# A nanobody against a Nocardiaceae N-acetyltransferase

Target N-acetyltransferase: MFYRGAMMSEDVIIRAPEFTDAAEIARVHTAVWRSTYGGTVPEAYLDAGSIDRRTAHWQRVLRLHSTDHAVAIAELDSAVVGLAHCGVEDGRRKLFALYVLDDYHGTGIGQQLLDAVLTEEPTELWVAQDNHRAVAFYRRNGFIPDGVAQDFPGVDGFLTIRMMRANA

Starting nanobody (VHH): QVQLQESGGGLVQPGGSLRLSCAASGSISSFNVMGWYRQTPGNQRELVATILSDGNTKYADSLKGRFTISRENAENTVYLQMNSLKPEDTAIYYCKYDILSWNLHNTTYWGQGTQVTVSS

Here is the predicted structure of the unmutated complex.
Amino acid sequence: MFYRGAMMSEDVIIRAPEFTDAAEIARVHTAVWRSTYGGTVPEAYLDAGSIDRRTAHWQRVLRLHSTDHAVAIAELDSAVVGLAHCGVEDGRRKLFALYVLDDYHGTGIGQQLLDAVLTEEPTELWVAQDNHRAVAFYRRNGFIPDGVAQDFPGVDGFLTIRMMRANA
Amino acid sequence: QVQLQESGGGLVQPGGSLRLSCAASGSISSFNVMGWYRQTPGNQRELVATILSDGNTKYADSLKGRFTISRENAENTVYLQMNSLKPEDTAIYYCKYDILSWNLHNTTYWGQGTQVTVSS
């Protein structure tokens, strides 16, 4: 299903962010968390302070000059509507983030972002067990749960699972 | 790398009190959860209490009111004040340090454990 109402993905620009995009990326990252996990996670993850912490995080990520990390953002009408980050940590390739604002789900933007950051190397990710839409998306992209799970610390009932994509 | 040093365990009479402490050192994160878990023989580790770096706390329901978790930010140290101790509180108490990241994966470190024995 390519369309969602009148919205078409053909106007979307996928690009590597500049350092100065960090605050807008943090705003989008927090907005997706609020729409997805509001009522589950403490407000400390979602408030203005969390936006500041995420801004500092993205500033650090965007200062990385390693070929092992890729960050992509999706822009529509000059506004950031999604982001993705893949890279190597502790010798393991990980998809660290893939977030699209709710209004742009089902438009192909998530797939374009994933394709922009994913390599052919084995890659792991972590996802909330109950985020069934995200789990289904990752399964379509070759990620399979491997049986590893964690409780998210300090948040009751928030279980995350690891999914793995093997070498293609 | 994070190293955890636990202290404060020991032998105590029913009704007594103990204060556990756990100091974290090494690659300290500004966004973390510290906590206490306990384990009795033949059972899985169970939550006692956690505290986020911003001060938000969570307790196991059965222990709220008798146990208080707190932290000292400048020293990266978490405390568990245990009051009105009962024989069923006898366990190994473990400190846990979780580095929170925005990718839904935590890096977790455990202490070696400290024995608490409440003798009848």

The binder's CDR3 lies against a largely aromatic site that includes target Trp33, Phe96, Trp126, Phe152 and Pro153. CDR1 and CDR2 meet target Tyr45, and CDR2 also reaches target Asp156. Residues are numbered sequentially along each chain, without an antibody scheme.

All structures here are models, and every binding outcome is predicted from them rather than measured. Each round changes the parent, meaning the best design so far.

## The Tyr45 patch and CDR3

Round 1: Phe31Thr/Leu52Ile renders the binder less potent in predicted binding, so the parent stays. Binder Phe31 (CDR1) and Leu52 (CDR2) both rest on target Tyr45, whereas the variant cannot be placed reliably. The β-branched replacements may cover that ring poorly, but their effects are not separated.

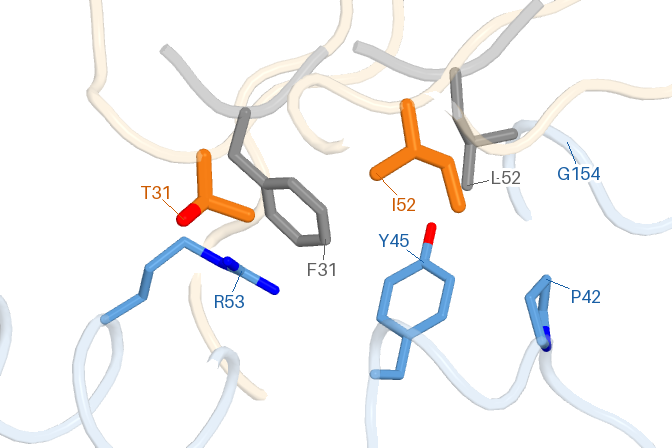
Leu52Ile and Phe31Thr near target Pro42, Tyr45, Arg53 and Gly154, with old side chains gray, new ones orange and target residues blue. Each close-up shows one of several predicted models, with close polar atoms joined by dashes; the description keeps to bonds found in a majority of the models.

Round 2: With Phe31Gln/Leu100Pro/Leu104Tyr present, the binder's hold is expected to loosen greatly, and the changes are dropped. In the parent, Phe31 and Leu100 meet target Tyr45, while Leu104 sits among target Trp33, Trp126, Val127 and Phe158. The variant has no dependable pose. A lost ring, a proline-constrained CDR3 and a crowded pocket are all possible causes.

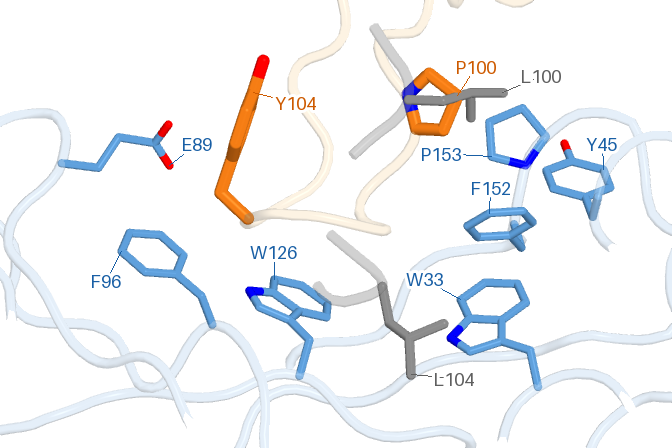
Leu104Tyr and Leu100Pro, laid onto the parent's pose, near target Trp33, Tyr45, Trp126 and Phe152.

Round 3: Next to the parent, Ile28Glu/Leu100Thr/His105Asn is predicted to bind better, and it becomes the new parent. Binder His105 only leans on target Trp126; Asn105 keeps that contact, adds target Phe96 and hydrogen-bonds to target Glu89 and Lys94. Binder Thr100 merely grazes target Tyr45, giving up leucine's packing, and position 28 has no lasting contact before or after.

Binder Leu52 and Asp54 also gain contacts, while Leu104 and Asn106 lose backbone hydrogen bonds. An amide that both donates and accepts hydrogen bonds suits the target's charged pair, making Asn105 a plausible, though unisolated, source of the gain.

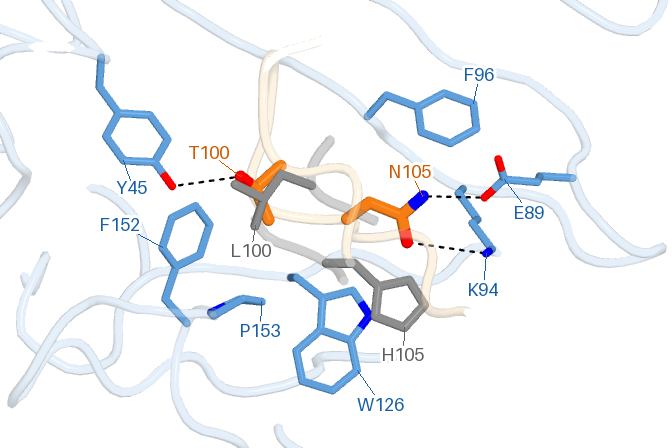
His105Asn and Leu100Thr with target Tyr45, Glu89, Lys94, Phe96 and Trp126.

## Around target Phe96 and Trp33

Round 4: Phe31Leu/Val33Leu/Asn103Tyr is classed as reducing predicted affinity and is set aside. Binder Asn103 touches only target Phe96, while Tyr103 spreads to target His29, Trp58 and Ala97 and hydrogen-bonds to target His57 and His85. In CDR1, Leu33 adds target Gly154, but Leu31 loses target Arg53. The broader contacts do not explain the decline.

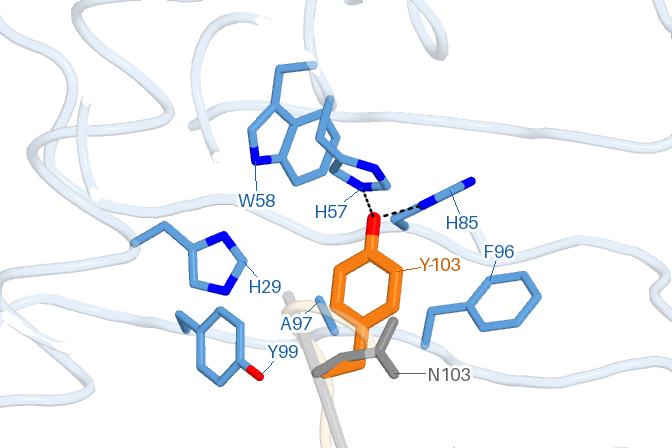
Asn103Tyr among target His29, His57, Trp58, His85 and Phe96.

Round 5: Predicted binding under Asn103Ser is roughly preserved, and the parent stays. The shorter serine only brushes target Trp33, Phe96, Tyr99 and Phe152, and binder Phe31 loses target Arg53. Firm contact with target Phe96 from position 103 seems dispensable in this parent.

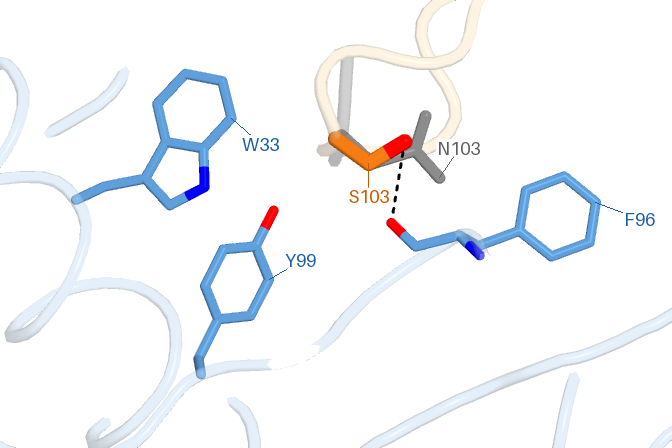
Asn103Ser beside target Trp33, Phe96 and Tyr99.

Round 6: Asn103Asp leaves the binder neither clearly more nor less potent in the prediction, and is not kept. Aspartate, similar in shape to asparagine, still lies against target Phe96. Binder Asn105 loses its hydrogen bond to target Glu89 at no evident cost, so that bond alone probably does not account for round 3.

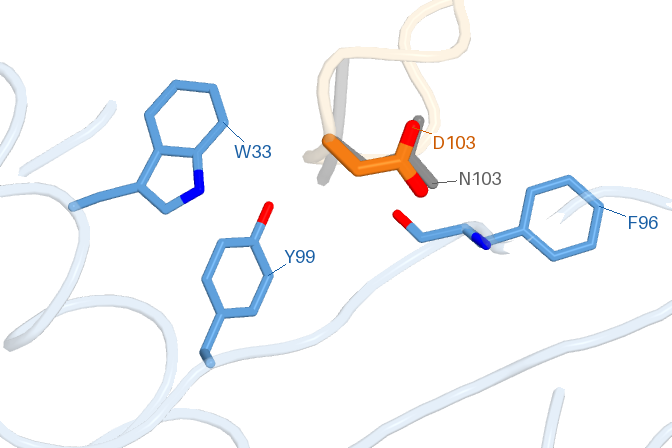
Asn103Asp beside target Trp33, Phe96 and Tyr99.

Round 7: With Asp98Phe/Leu104Met present, the modelled hold loosens, so the parent stands. Binder Phe98 contacts target Pro153, as aspartate does. Binder Met104 occupies leucine's pocket, gaining target Tyr37 and losing target Ala128. Flexible methionine may cost more to hold still, but the change at 98 could equally be responsible.

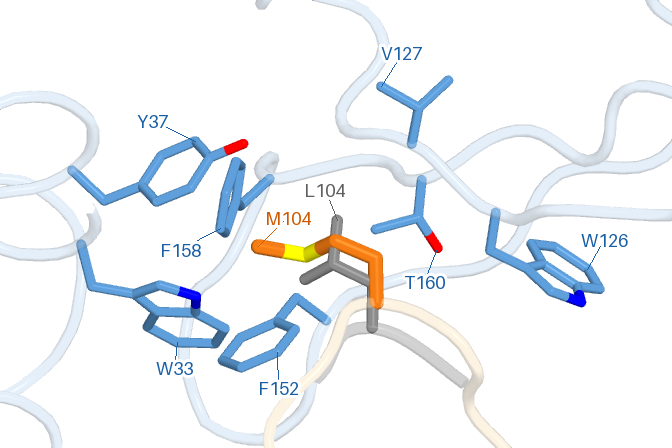
Leu104Met among target Trp33, Tyr37, Trp126, Phe152 and Phe158.

## Along the target's Gln150 to Thr160 stretch

Round 8: Compared with the parent, Lys58His is predicted to bind about equally well and is not adopted. Either side chain at this CDR2 position rests against target Asp156, which suggests that lysine's full positive charge is not essential.

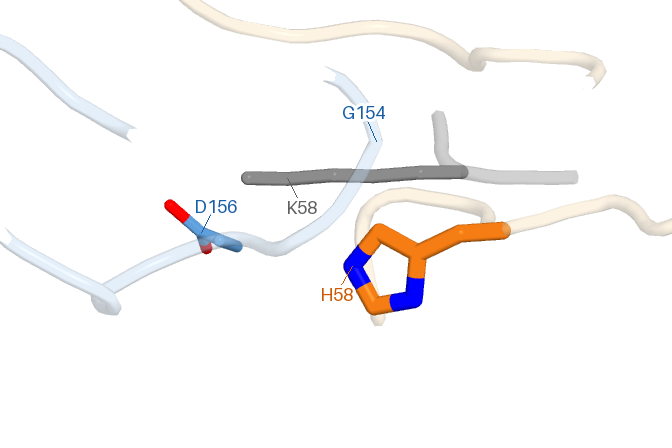
Lys58His near target Gly154 and Asp156.

Round 9: Lys58Tyr/Leu104Val is computed to be strongly affinity-reducing and is discarded. The parent's Lys58 meets target Asp156, and its Leu104 fills the pocket lined by target Trp33, Trp126, Phe152 and Phe158. No trustworthy pose emerges for the variant. Valine may be too short for that pocket, although a cost from Tyr58 cannot be excluded.

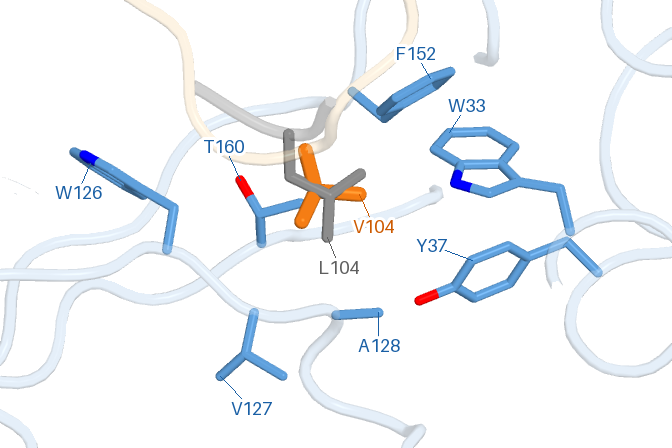
Leu104Val with target Trp33, Trp126, Val127, Ala128 and Phe152.

Round 10: Modelled binding under Asn106Thr is about unchanged, so asparagine stays. Binder Thr106 keeps target Pro153, adds target Phe152 and hydrogen-bonds to target Gln150. Meanwhile, binder Phe31 and Leu52 lose target Arg53 and Tyr45, respectively, which may offset the gains.

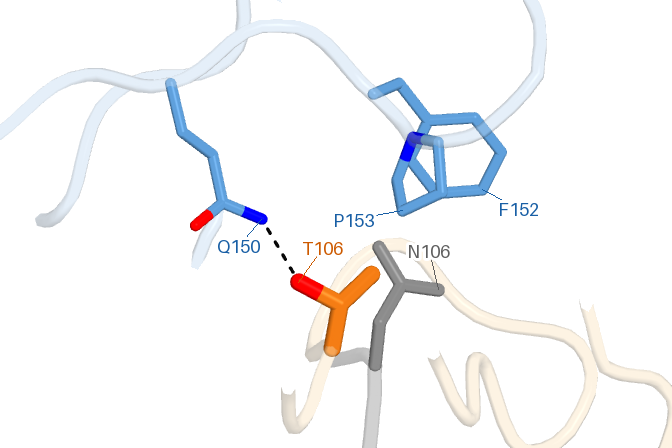
Asn106Thr against target Gln150, Phe152 and Pro153.

## The helix carrying target Arg53

Round 11: Ser101Glu renders the binder more potent in predicted binding and is carried forward. Binder Ser101, in CDR3, has no persistent partner. Glu101 lies against target Tyr45 and Arg53, forms a salt bridge with that arginine and makes a backbone hydrogen bond to target Arg54. Binder Thr100, Asn105 and Thr107 also gain contacts. The benefit belongs to this single change, probably because glutamate has both the reach and the charge for this basic helix.

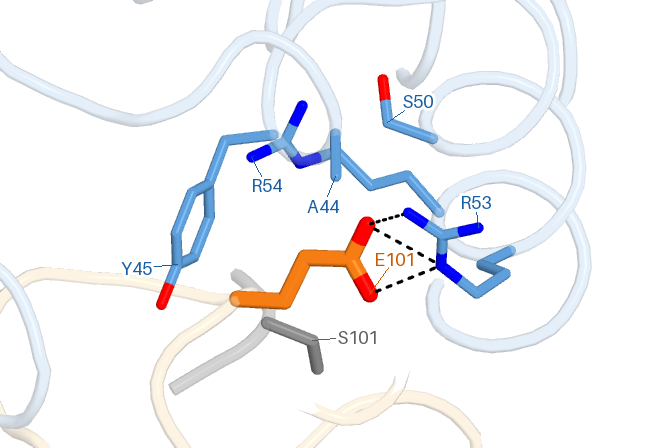
Ser101Glu with target Tyr45, Ser50, Arg53 and Arg54.

Round 12: With Phe31Tyr/Glu101Gln in place, the hold is predicted to loosen, and the parent is retained. Neutral binder Gln101 lacks the salt bridge and hydrogen-bonds to target His57 and Arg60 instead. Binder Tyr31 keeps target Tyr45 but loses target Ala44 and Arg53, and binder Thr100 comes off target Tyr45. Charge loss is a reasonable explanation, though the new hydroxyl at 31 may contribute.

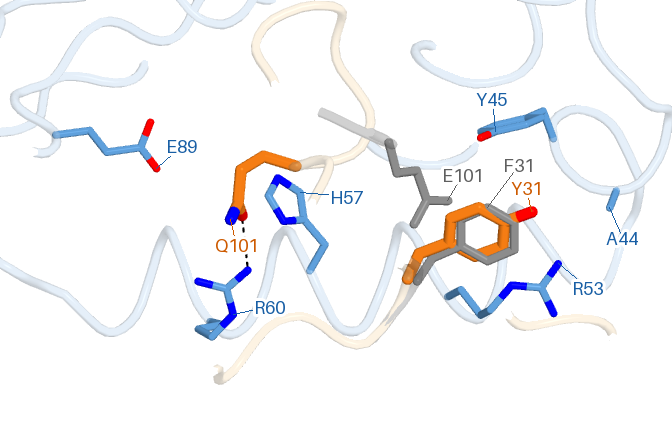
Glu101Gln and Phe31Tyr, with the parent laid onto the new pose, near target Tyr45, Arg53, His57 and Arg60.

## CDR3 and its CDR2 flank

Round 13: Next to the parent, Asn106Phe/Thr108Ser is predicted to bind better, and both changes are kept. Binder Phe106 trades a hydrogen bond to target Gln150 for packing across target Gln150, Phe152 and Pro153. Binder position 108 has no stable contact in either form, and Thr107 loses its bond to target Glu89. A ring against the target's phenylalanine and proline is the likelier benefit, but neither change is tested alone.

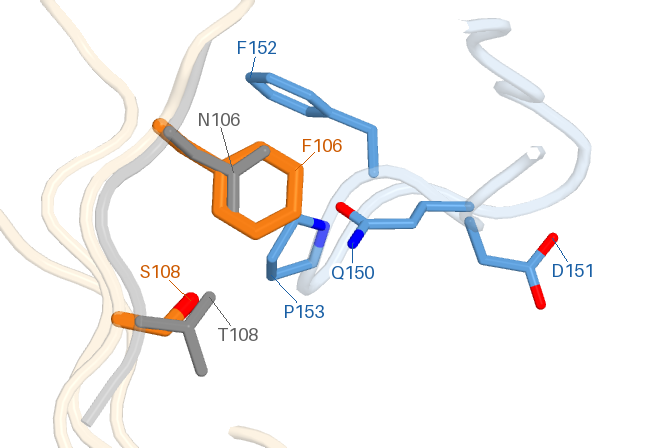
Asn106Phe and Thr108Ser with target Gln150, Asp151, Phe152 and Pro153.

Round 14: Asn103Ser, made on this parent, is predicted to be affinity-reducing and is dropped. Serine still touches target Phe96, but binder Thr100 loses target Tyr45 and Pro153, while binder Glu101 and Trp102 find additional partners. The same change is neutral in round 5, so its effect appears to depend on the surrounding loop.

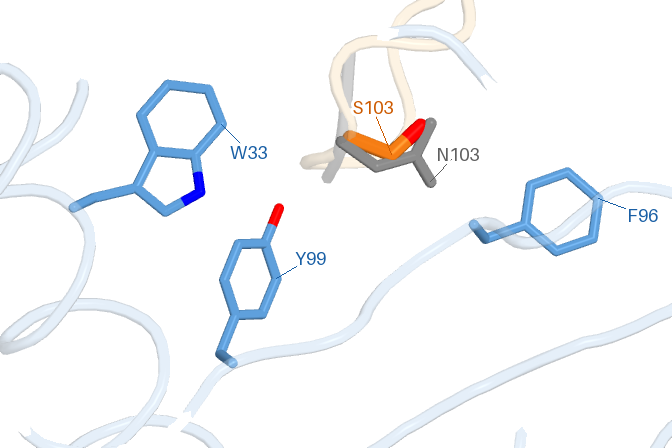
Asn103Ser with target Trp33, Phe96 and Tyr99.

Round 15: Computed binding under Asp54Pro/Asn103Ser is impaired, and the parent stays. In CDR2, Pro54 keeps target Ala44 and adds target Tyr45, while binder Ser103 retains target Phe96. However, binder Phe31 loses target Ala44 and Arg53, and binder Thr100 again loses its hydrogen bond to target Tyr45. Serine alone is already unfavorable here, so the proline's effect is unclear.

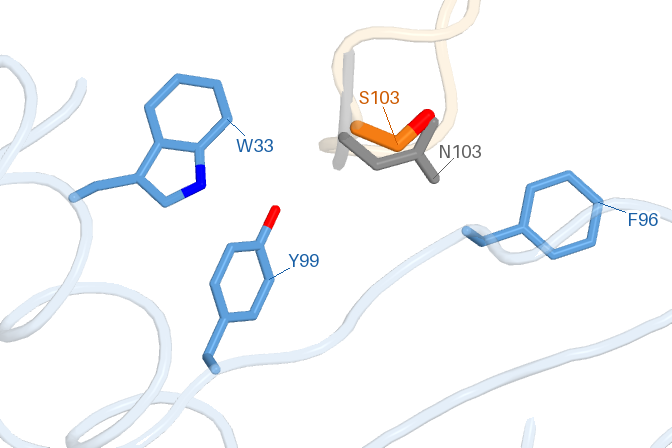
Asn103Ser in the double variant, near target Trp33, Phe96 and Tyr99.

## The whole interface

The best design comes from round 13 and is predicted to bind far better than the start. It carries Ile28Glu/Leu100Thr/Ser101Glu/His105Asn/Asn106Phe/Thr108Ser.

Final nanobody: QVQLQESGGGLVQPGGSLRLSCAASGSESSFNVMGWYRQTPGNQRELVATILSDGNTKYADSLKGRFTISRENAENTVYLQMNSLKPEDTAIYYCKYDITEWNLNFTSYWGQGTQVTVSS

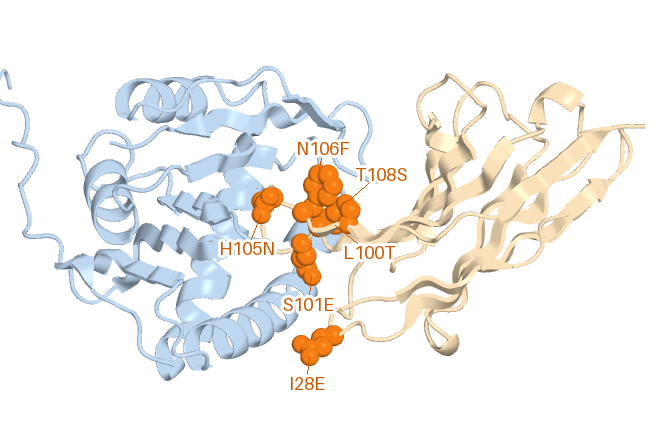
The final complex, with the target pale blue, the binder pale orange and side chains that differ from the start as orange spheres.

The predictions favor a CDR3 that combines hydrophobic packing with well-placed polar groups. The clearest preference is glutamate at binder 101, facing target Arg53. Combined changes also support an amide at 105 near target Glu89 and Lys94, an aromatic ring at 106 on target Phe152 and Pro153, and leucine at 104 in the aromatic pocket. Binder Phe31 and Thr100 cover target Tyr45, and binder Trp102, never varied, lies along the basic helix. Binder 58 accepts lysine or histidine, while asparagine is the safest choice at 103.

The predictions disfavor variants that replace binder Phe31 or Leu104, put proline at 100 or swap Glu101 for glutamine, although each of these comes with other changes. Extra contacts alone, such as those of tyrosine at 103, do not ensure better predicted binding.